Designing a nanobody against a 2Fe-2S ferredoxin-type protein

The target is a 2Fe-2S ferredoxin-type domain-containing protein from Gammaproteobacteria.

Target sequence: MITLTFVQPDDSRREIQAPLGANLMEVAVANGVDGILADCGGNLVCGTCHVVVPEAFQALLPEQSEMERDMLECVPHPQPNTRLCCQITLQAAHDGLELRVPLAQR

Starting nanobody, numbered sequentially along the chain: EVQLVESGGGLVQPGGSLRLSCAASGYTGSYIMMGWYRQAPGKGREFVAAILLAGITNYADSVKGRFTISRDNSKNTVYLQMNSLRAEDTAVYYCAAVPRGGGPKTYWGQGTQVTVSS

In silico complex, binder last:
Amino acid sequence: MITLTFVQPDDSRREIQAPLGANLMEVAVANGVDGILADCGGNLVCGTCHVVVPEAFQALLPEQSEMERDMLECVPHPQPNTRLCCQITLQAAHDGLELRVPLAQR
Amino acid sequence: EVQLVESGGGLVQPGGSLRLSCAASGYTGSYIMMGWYRQAPGKGREFVAAILLAGITNYADSVKGRFTISRDNSKNTVYLQMNSLRAEDTAVYYCAAVPRGGGPKTYWGQGTQVTVSS
Repeated sequence: MITLTFVQPDDSRREIQAPLGANLMEVAVANGVDGILADCGGNLVCGTCHVVVPEAFQALLPEQSEMERDMLECVPHPQPNTRLCCQITLQAAHDGLELRVPLAQR
Repeated sequence: EVQLVESGGGLVQPGGSLRLSCAASGYTGSYIMMGWYRQAPGKGREFVAAILLAGITNYADSVKGRFTISRDNSKNTVYLQMNSLRAEDTAVYYCAAVPRGGGPKTYWGQGTQVTVSS
């Protein structure tokens, strides 16, 4: 089990525990995290599970595919440290990760 | 505002050792991650090592077995013990810190030069 924190646009925080190997999007949805819509269910045809991660933490996350990079260019406010939750499989290296939920998914 | 001060860089011969330190100040909470990146001339910044609040460590493949990261949480200081240094380790080494409760913010130090040369 690892601990994750989702930070809402109003700075409220939701701390969640998740098993190793879990999909981050599915964890967020299963725990009722507001602002994670997951319209396509993780099929890389939408950006509605995007979050902002700490820049230094990017090296500990899986490499982005070209499809993820392309989809992220279509979200409302893309940043270099924006990721799709559906593309992150949780590992021990992600323990303590704080993720900002963007104000808008579309 | 978090400030990071690196020290311990210098000139060393191949096979030698250096110990880098990075002291964080300006934040009274804990850091979920502290780590080291490096940048050689003409190259992008590359990950070297990280240590999480719980003590989990991660290393780039190129440094595994030679470098050891550790932290002293009472001083908010992270260390990088670099052994068996090679010319390819020559770079400016940057400290990075991610404070708990700071959102997606990463803080970077100014860098310390490590040069491995005869």

All structures and binding outcomes here are predictions from modelled interfaces, and none has been measured.

Variant 1. The starting nanobody is the first reference. I32V shortens a CDR1 residue that rests against target F57. Once I32V is introduced, the predicted interaction with the target is essentially unaltered, and the mutation is set aside. Valine touches target G96 instead, so one small contact seems to substitute for another.

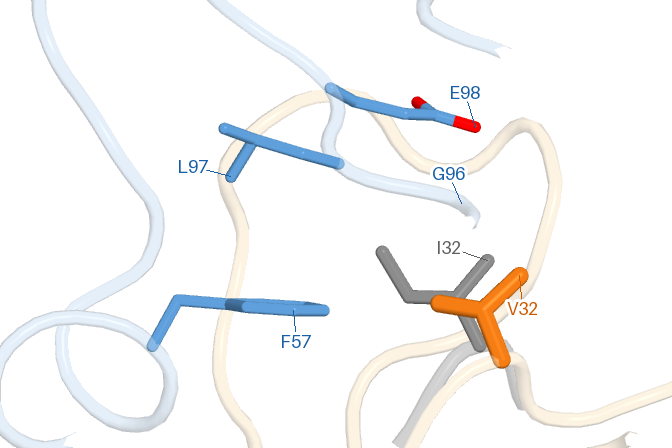
I32V is shown near target F57 and G96, with the old side chain gray, the new one orange and target residues blue. Throughout, dashed lines are the polar contacts of just the one model drawn; the text counts only contacts that most of the models share.

Variant 2. M33V replaces a CDR1 methionine that lies against the target's helical residues A56 and F57. The result is much poorer predicted binding, and M33 stays. The model cannot place this variant reliably. Valine is short and branches close to the backbone, so it probably fails to reach the helix.

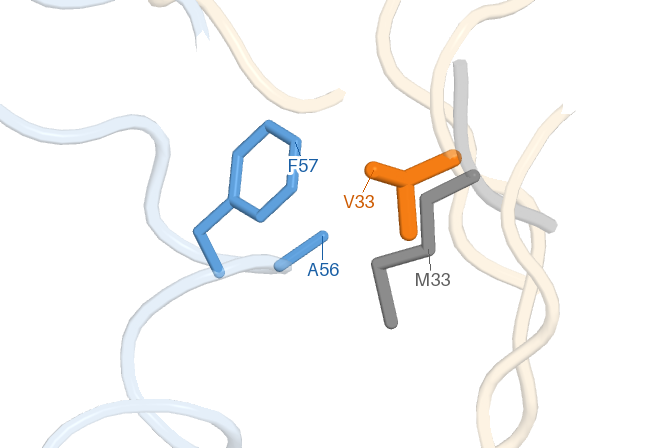
M33V is shown with target A56 and F57.

Variant 3. I56A trims a CDR2 residue touching target A92, while P104G removes a CDR3 proline touching target V52 and R100. This variant underperforms the reference in predicted binding and is dropped. Its position on the target is uncertain. Both mutations remove nonpolar surface, and glycine may also loosen the loop, but their effects cannot be separated.

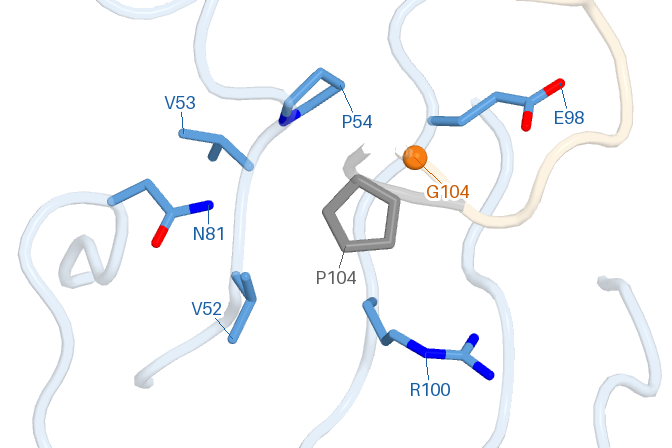
P104G is shown among target V52, P54, E98 and R100.

Variant 4. G103D adds an acidic side chain in CDR3, where glycine only grazes target P54 and E98. Predicted binding improves, and this variant becomes the reference. D103 forms a salt bridge with target R100. Nearby, the backbone of binder G102 gains a hydrogen bond to target R13, and binder P104 gains contact with target V7 and E98. The benefit may come from the charge pair, from a better-seated loop, or from both.

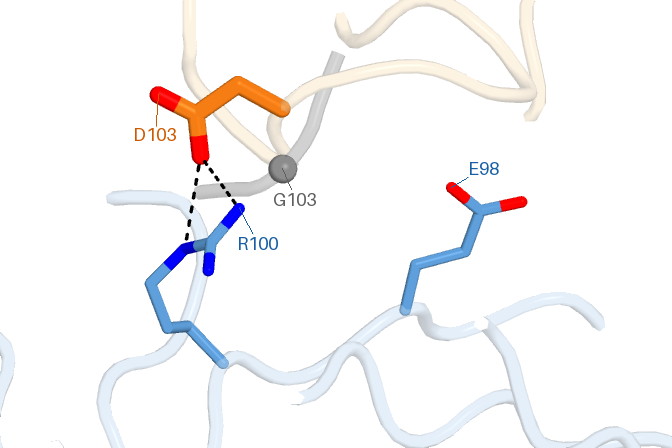
G103D is shown with target E98 and R100.

Variant 5. N58L changes a CDR2 residue lying against target L60, and P104W enlarges the proline that now meets target V7, E98 and L99. The pair is predicted to be very harmful to binding and is discarded. No dependable model of the complex emerges. Tryptophan may be too large for its site, although the loss of asparagine could also be responsible.

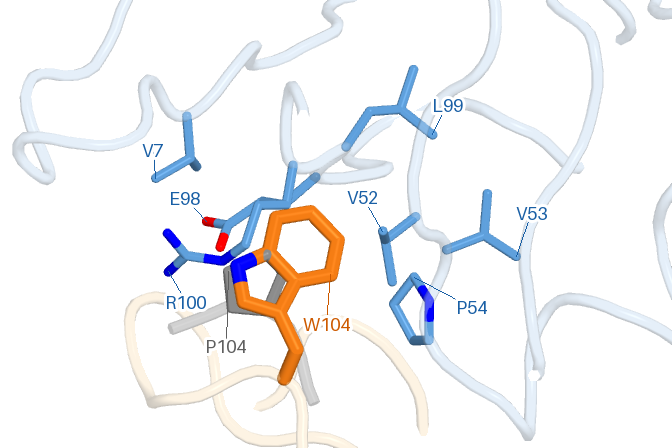
P104W is shown among target V7, P54, E98 and L99.

Variant 6. I32L moves the branch point of a side chain that touches target F57, G96 and L97 in this reference. With leucine in place, the predicted interaction weakens, so I32 is retained. Leucine keeps F57 and G96 but loses L97, and binder F47 and A50 both lose contact with target L60. Since valine is tolerated here, branching at the beta carbon may help seat the nanobody.

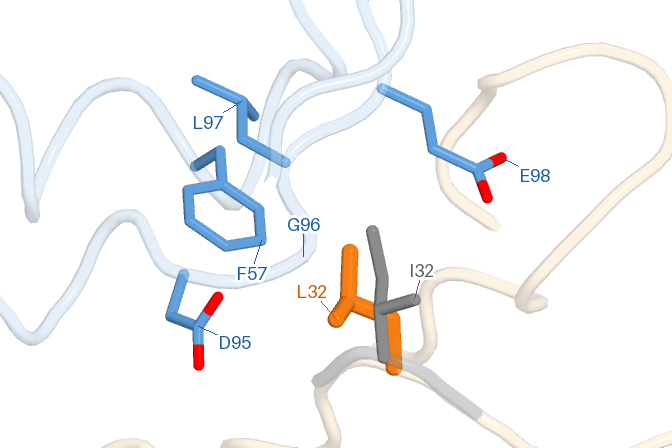
I32L is shown with target F57, G96 and L97.

Variant 7. P104V replaces the CDR3 proline that contacts target V7, E98 and L99. The outcome is better predicted binding, and the variant becomes the reference. Valine keeps those partners and adds target V53, P54 and R100. Binder M33 gains contact with target L60 as binder A50 loses it, and binder D103 approaches the like-charged target D11. A compact, branched side chain appears to fill this largely nonpolar site well enough to outweigh the drawbacks.

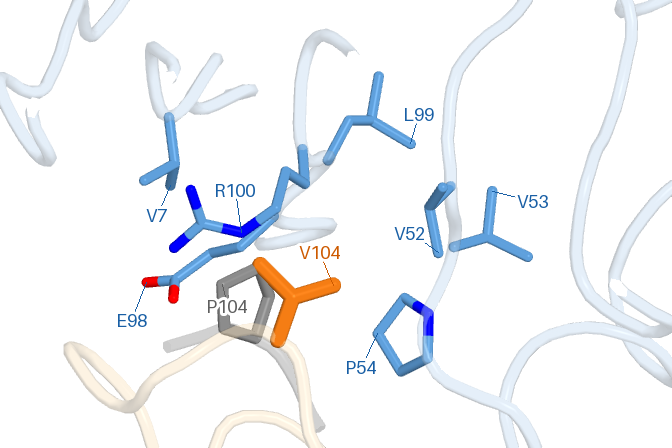
P104V is shown among target V7, V53, P54, E98, L99 and R100.

Variant 8. V98M lengthens a CDR3 residue that sits against target P54. The variant's predicted binding falls far below that of the reference, and binder V98 stays. The model finds no convincing binding arrangement. Valine already reaches the proline, so a longer side chain probably crowds the interface.

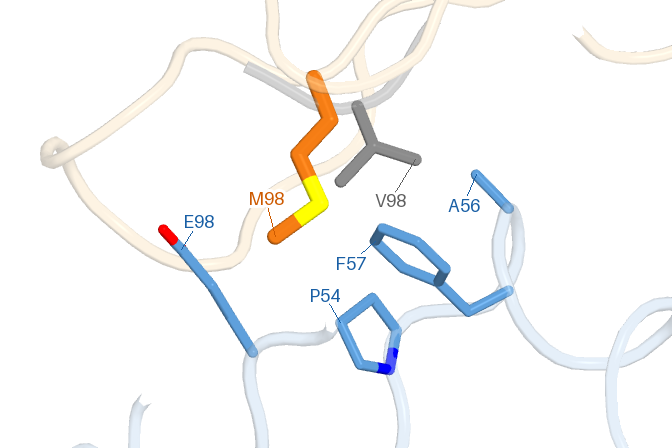
V98M is shown with target P54, A56, F57 and E98.

Variant 9. R100H changes the binder's own R100, in CDR3. This arginine forms a salt bridge with target E15 in the starting design, but now only brushes target E15 and E98. Predicted binding holds steady, and the reference is unchanged. Histidine makes equally marginal contact, with target R13 and E98, which suggests that the arginine contributes little at this stage.

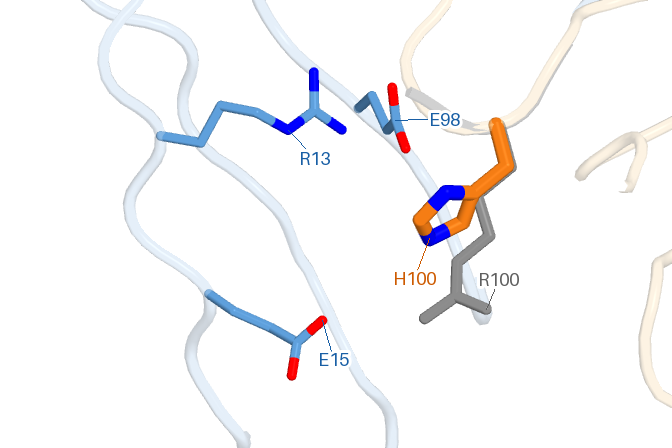
R100H is shown with target R13, E15 and E98.

Variant 10. D103Q neutralizes the CDR3 aspartate that pairs with target R100 and lies close to target D11. For predicted binding, the mutation is of little consequence, and D103 is kept. Glutamine only skims target V7, D11 and R100. Losing an attraction and a repulsion together may cancel out, or the advantage over glycine may owe more to loop shape than to charge.

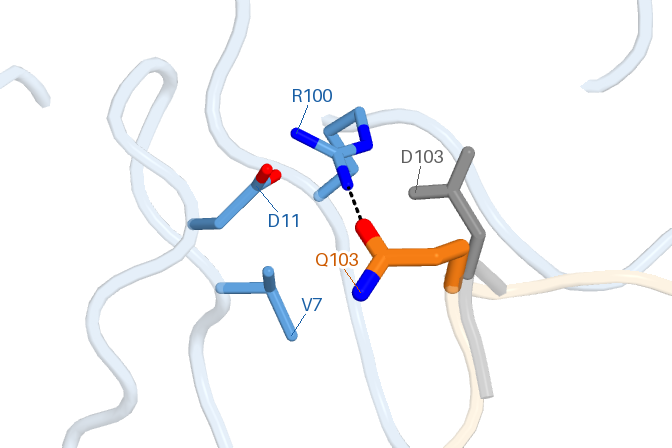
D103Q is shown with target V7, D11 and R100.

Variant 11. T106L replaces a CDR3 threonine that touches target A56 and hydrogen-bonds to the backbone of target E55 and A56. Once leucine is introduced, the predicted interaction weakens sharply, so T106 remains. The variant has no well-defined placement. Leucine is larger and lacks a hydroxyl group, so it probably crowds the helix while leaving backbone groups without a partner.

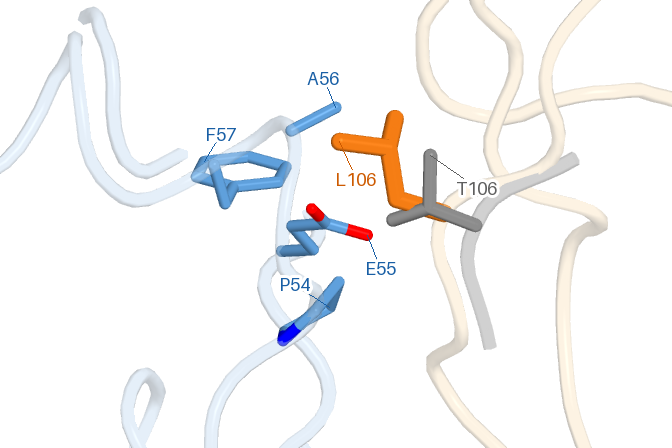
T106L is laid onto the reference's pose beside target P54, E55, A56 and F57.

Variant 12. N58K puts a positive charge where CDR2 meets target L60, and R100L replaces the CDR3 arginine that brushes target E15 and E98. Together they give much poorer predicted binding, and neither is kept. The modelled complex is too uncertain to interpret. Lysine may be ill suited to a leucine neighbor, but neither mutation is tested alone.

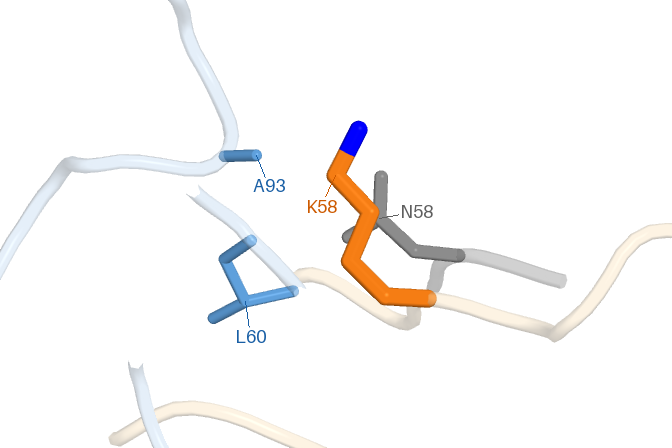
N58K is shown with target L60 and A93.

Variant 13. L52F enlarges a CDR2 leucine that contacts target F57 and A93. The variant greatly underperforms the reference in predicted binding and is dropped. The model does not settle on a trustworthy orientation. Although phenylalanine is also hydrophobic, its rigid ring probably does not fit the space that leucine occupies.

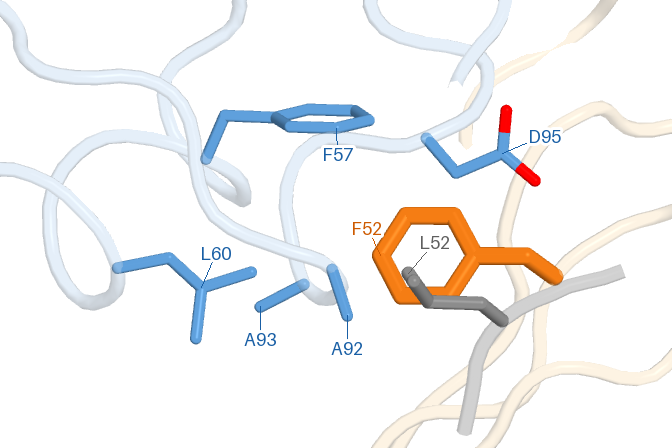
L52F is shown among target F57, L60, A92 and A93.

Variant 14. M33L changes the CDR1 methionine touching target A56, F57 and L60, while G102K adds a side chain where CDR3 grazes target E98. Predicted binding improves, and both mutations enter the reference. L33 keeps A56 and F57, and K102 lies only loosely against target R13 and E98. Binder I32 gains target E98, binder V104 loses target V53, and binder D103 loses both its salt bridge and its close approach to target D11. Leucine may offer the reach that valine lacks at position 33, and lysine may suit the nearby glutamate, but the credit cannot be assigned to either.

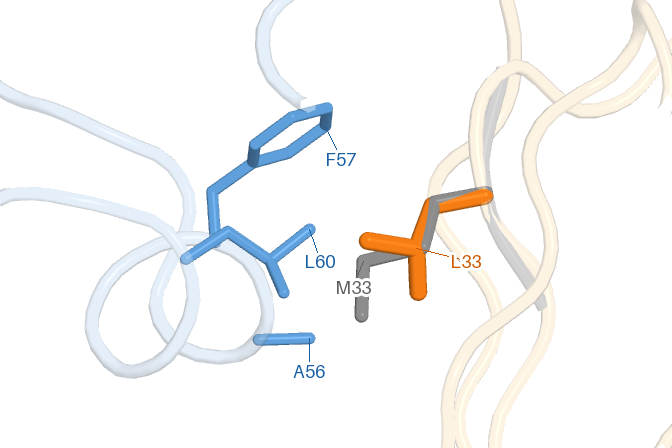
M33L is shown with target A56, F57 and L60.

Variant 15. A50H enlarges a CDR2 alanine that, in this reference, again touches target L60. The mutation is expected to harm binding severely, and A50 stays. No reliable complex is obtained. A polar ring is probably too bulky for this close, nonpolar contact.

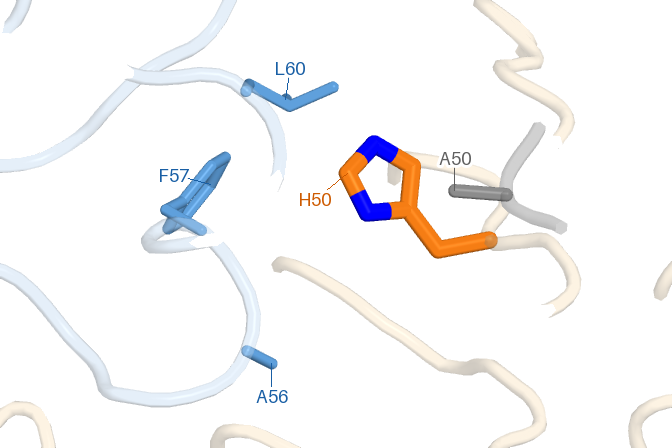
A50H is shown with target A56, F57 and L60.

Variant 16. R100Y replaces the CDR3 arginine at the fringe of target E15 and E98. G101A adds a methyl group to the adjacent glycine, whose backbone hydrogen-bonds to target E98. With both present, the predicted interaction is far weaker, and the reference stands. The variant cannot be positioned with confidence. Alanine may disfavor the backbone shape needed for that hydrogen bond, but tolerance of histidine at position 100 does not rule out harm from tyrosine.

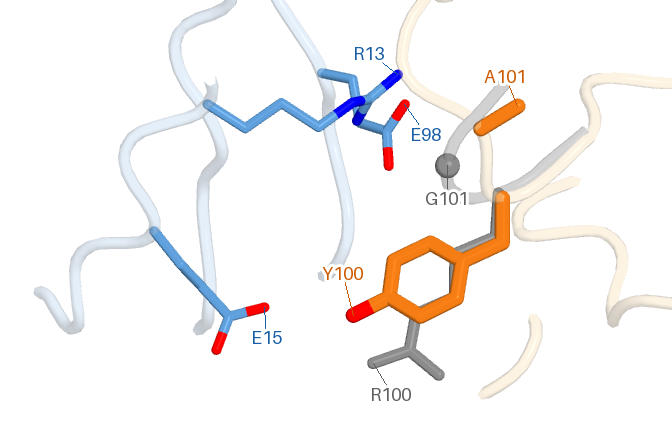
R100Y and G101A are laid onto the reference's pose near target R13, E15 and E98.

The best design is variant 14, which carries M33L, G102K, G103D and P104V. Its interface is modelled with confidence, and it is predicted to bind far better than the starting nanobody.

Final sequence: EVQLVESGGGLVQPGGSLRLSCAASGYTGSYILMGWYRQAPGKGREFVAAILLAGITNYADSVKGRFTISRDNSKNTVYLQMNSLRAEDTAVYYCAAVPRGKDVKTYWGQGTQVTVSS

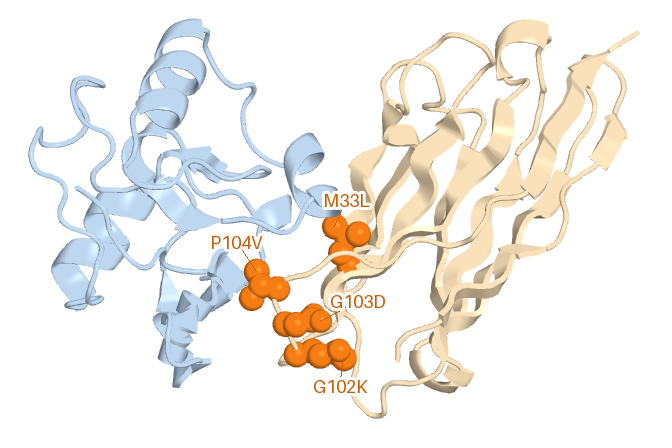
The final complex is shown with the target pale blue, the binder pale orange and the side chains that differ from the start as orange spheres.

The predictions favor a close, mostly nonpolar fit around target P54 to L60. On the binder, this means a beta-branched residue at 32, leucine or methionine at 33, alanine at 50, leucine at 52 and valine at 98. Binder F47, I56 and N58 extend the contact over target A59, L60 and A92, though their individual importance is untested. Hydrogen bonds to target E55 and A56 come from binder T106 and from the unvaried framework residues Y37 and W108.

Against the target's strands, the predictions favor valine at binder 104, touching target V7 and L99, with the backbone of binder G101 bonded to target E98. Charge appears less decisive: binder 103 accepts aspartate or glutamine, binder 100 accepts arginine or histidine, and the final interface has no salt bridge. The changes to avoid are added bulk at binder 50, 52, 98 and 106, shortening of residue 33 to valine, and leucine at 32.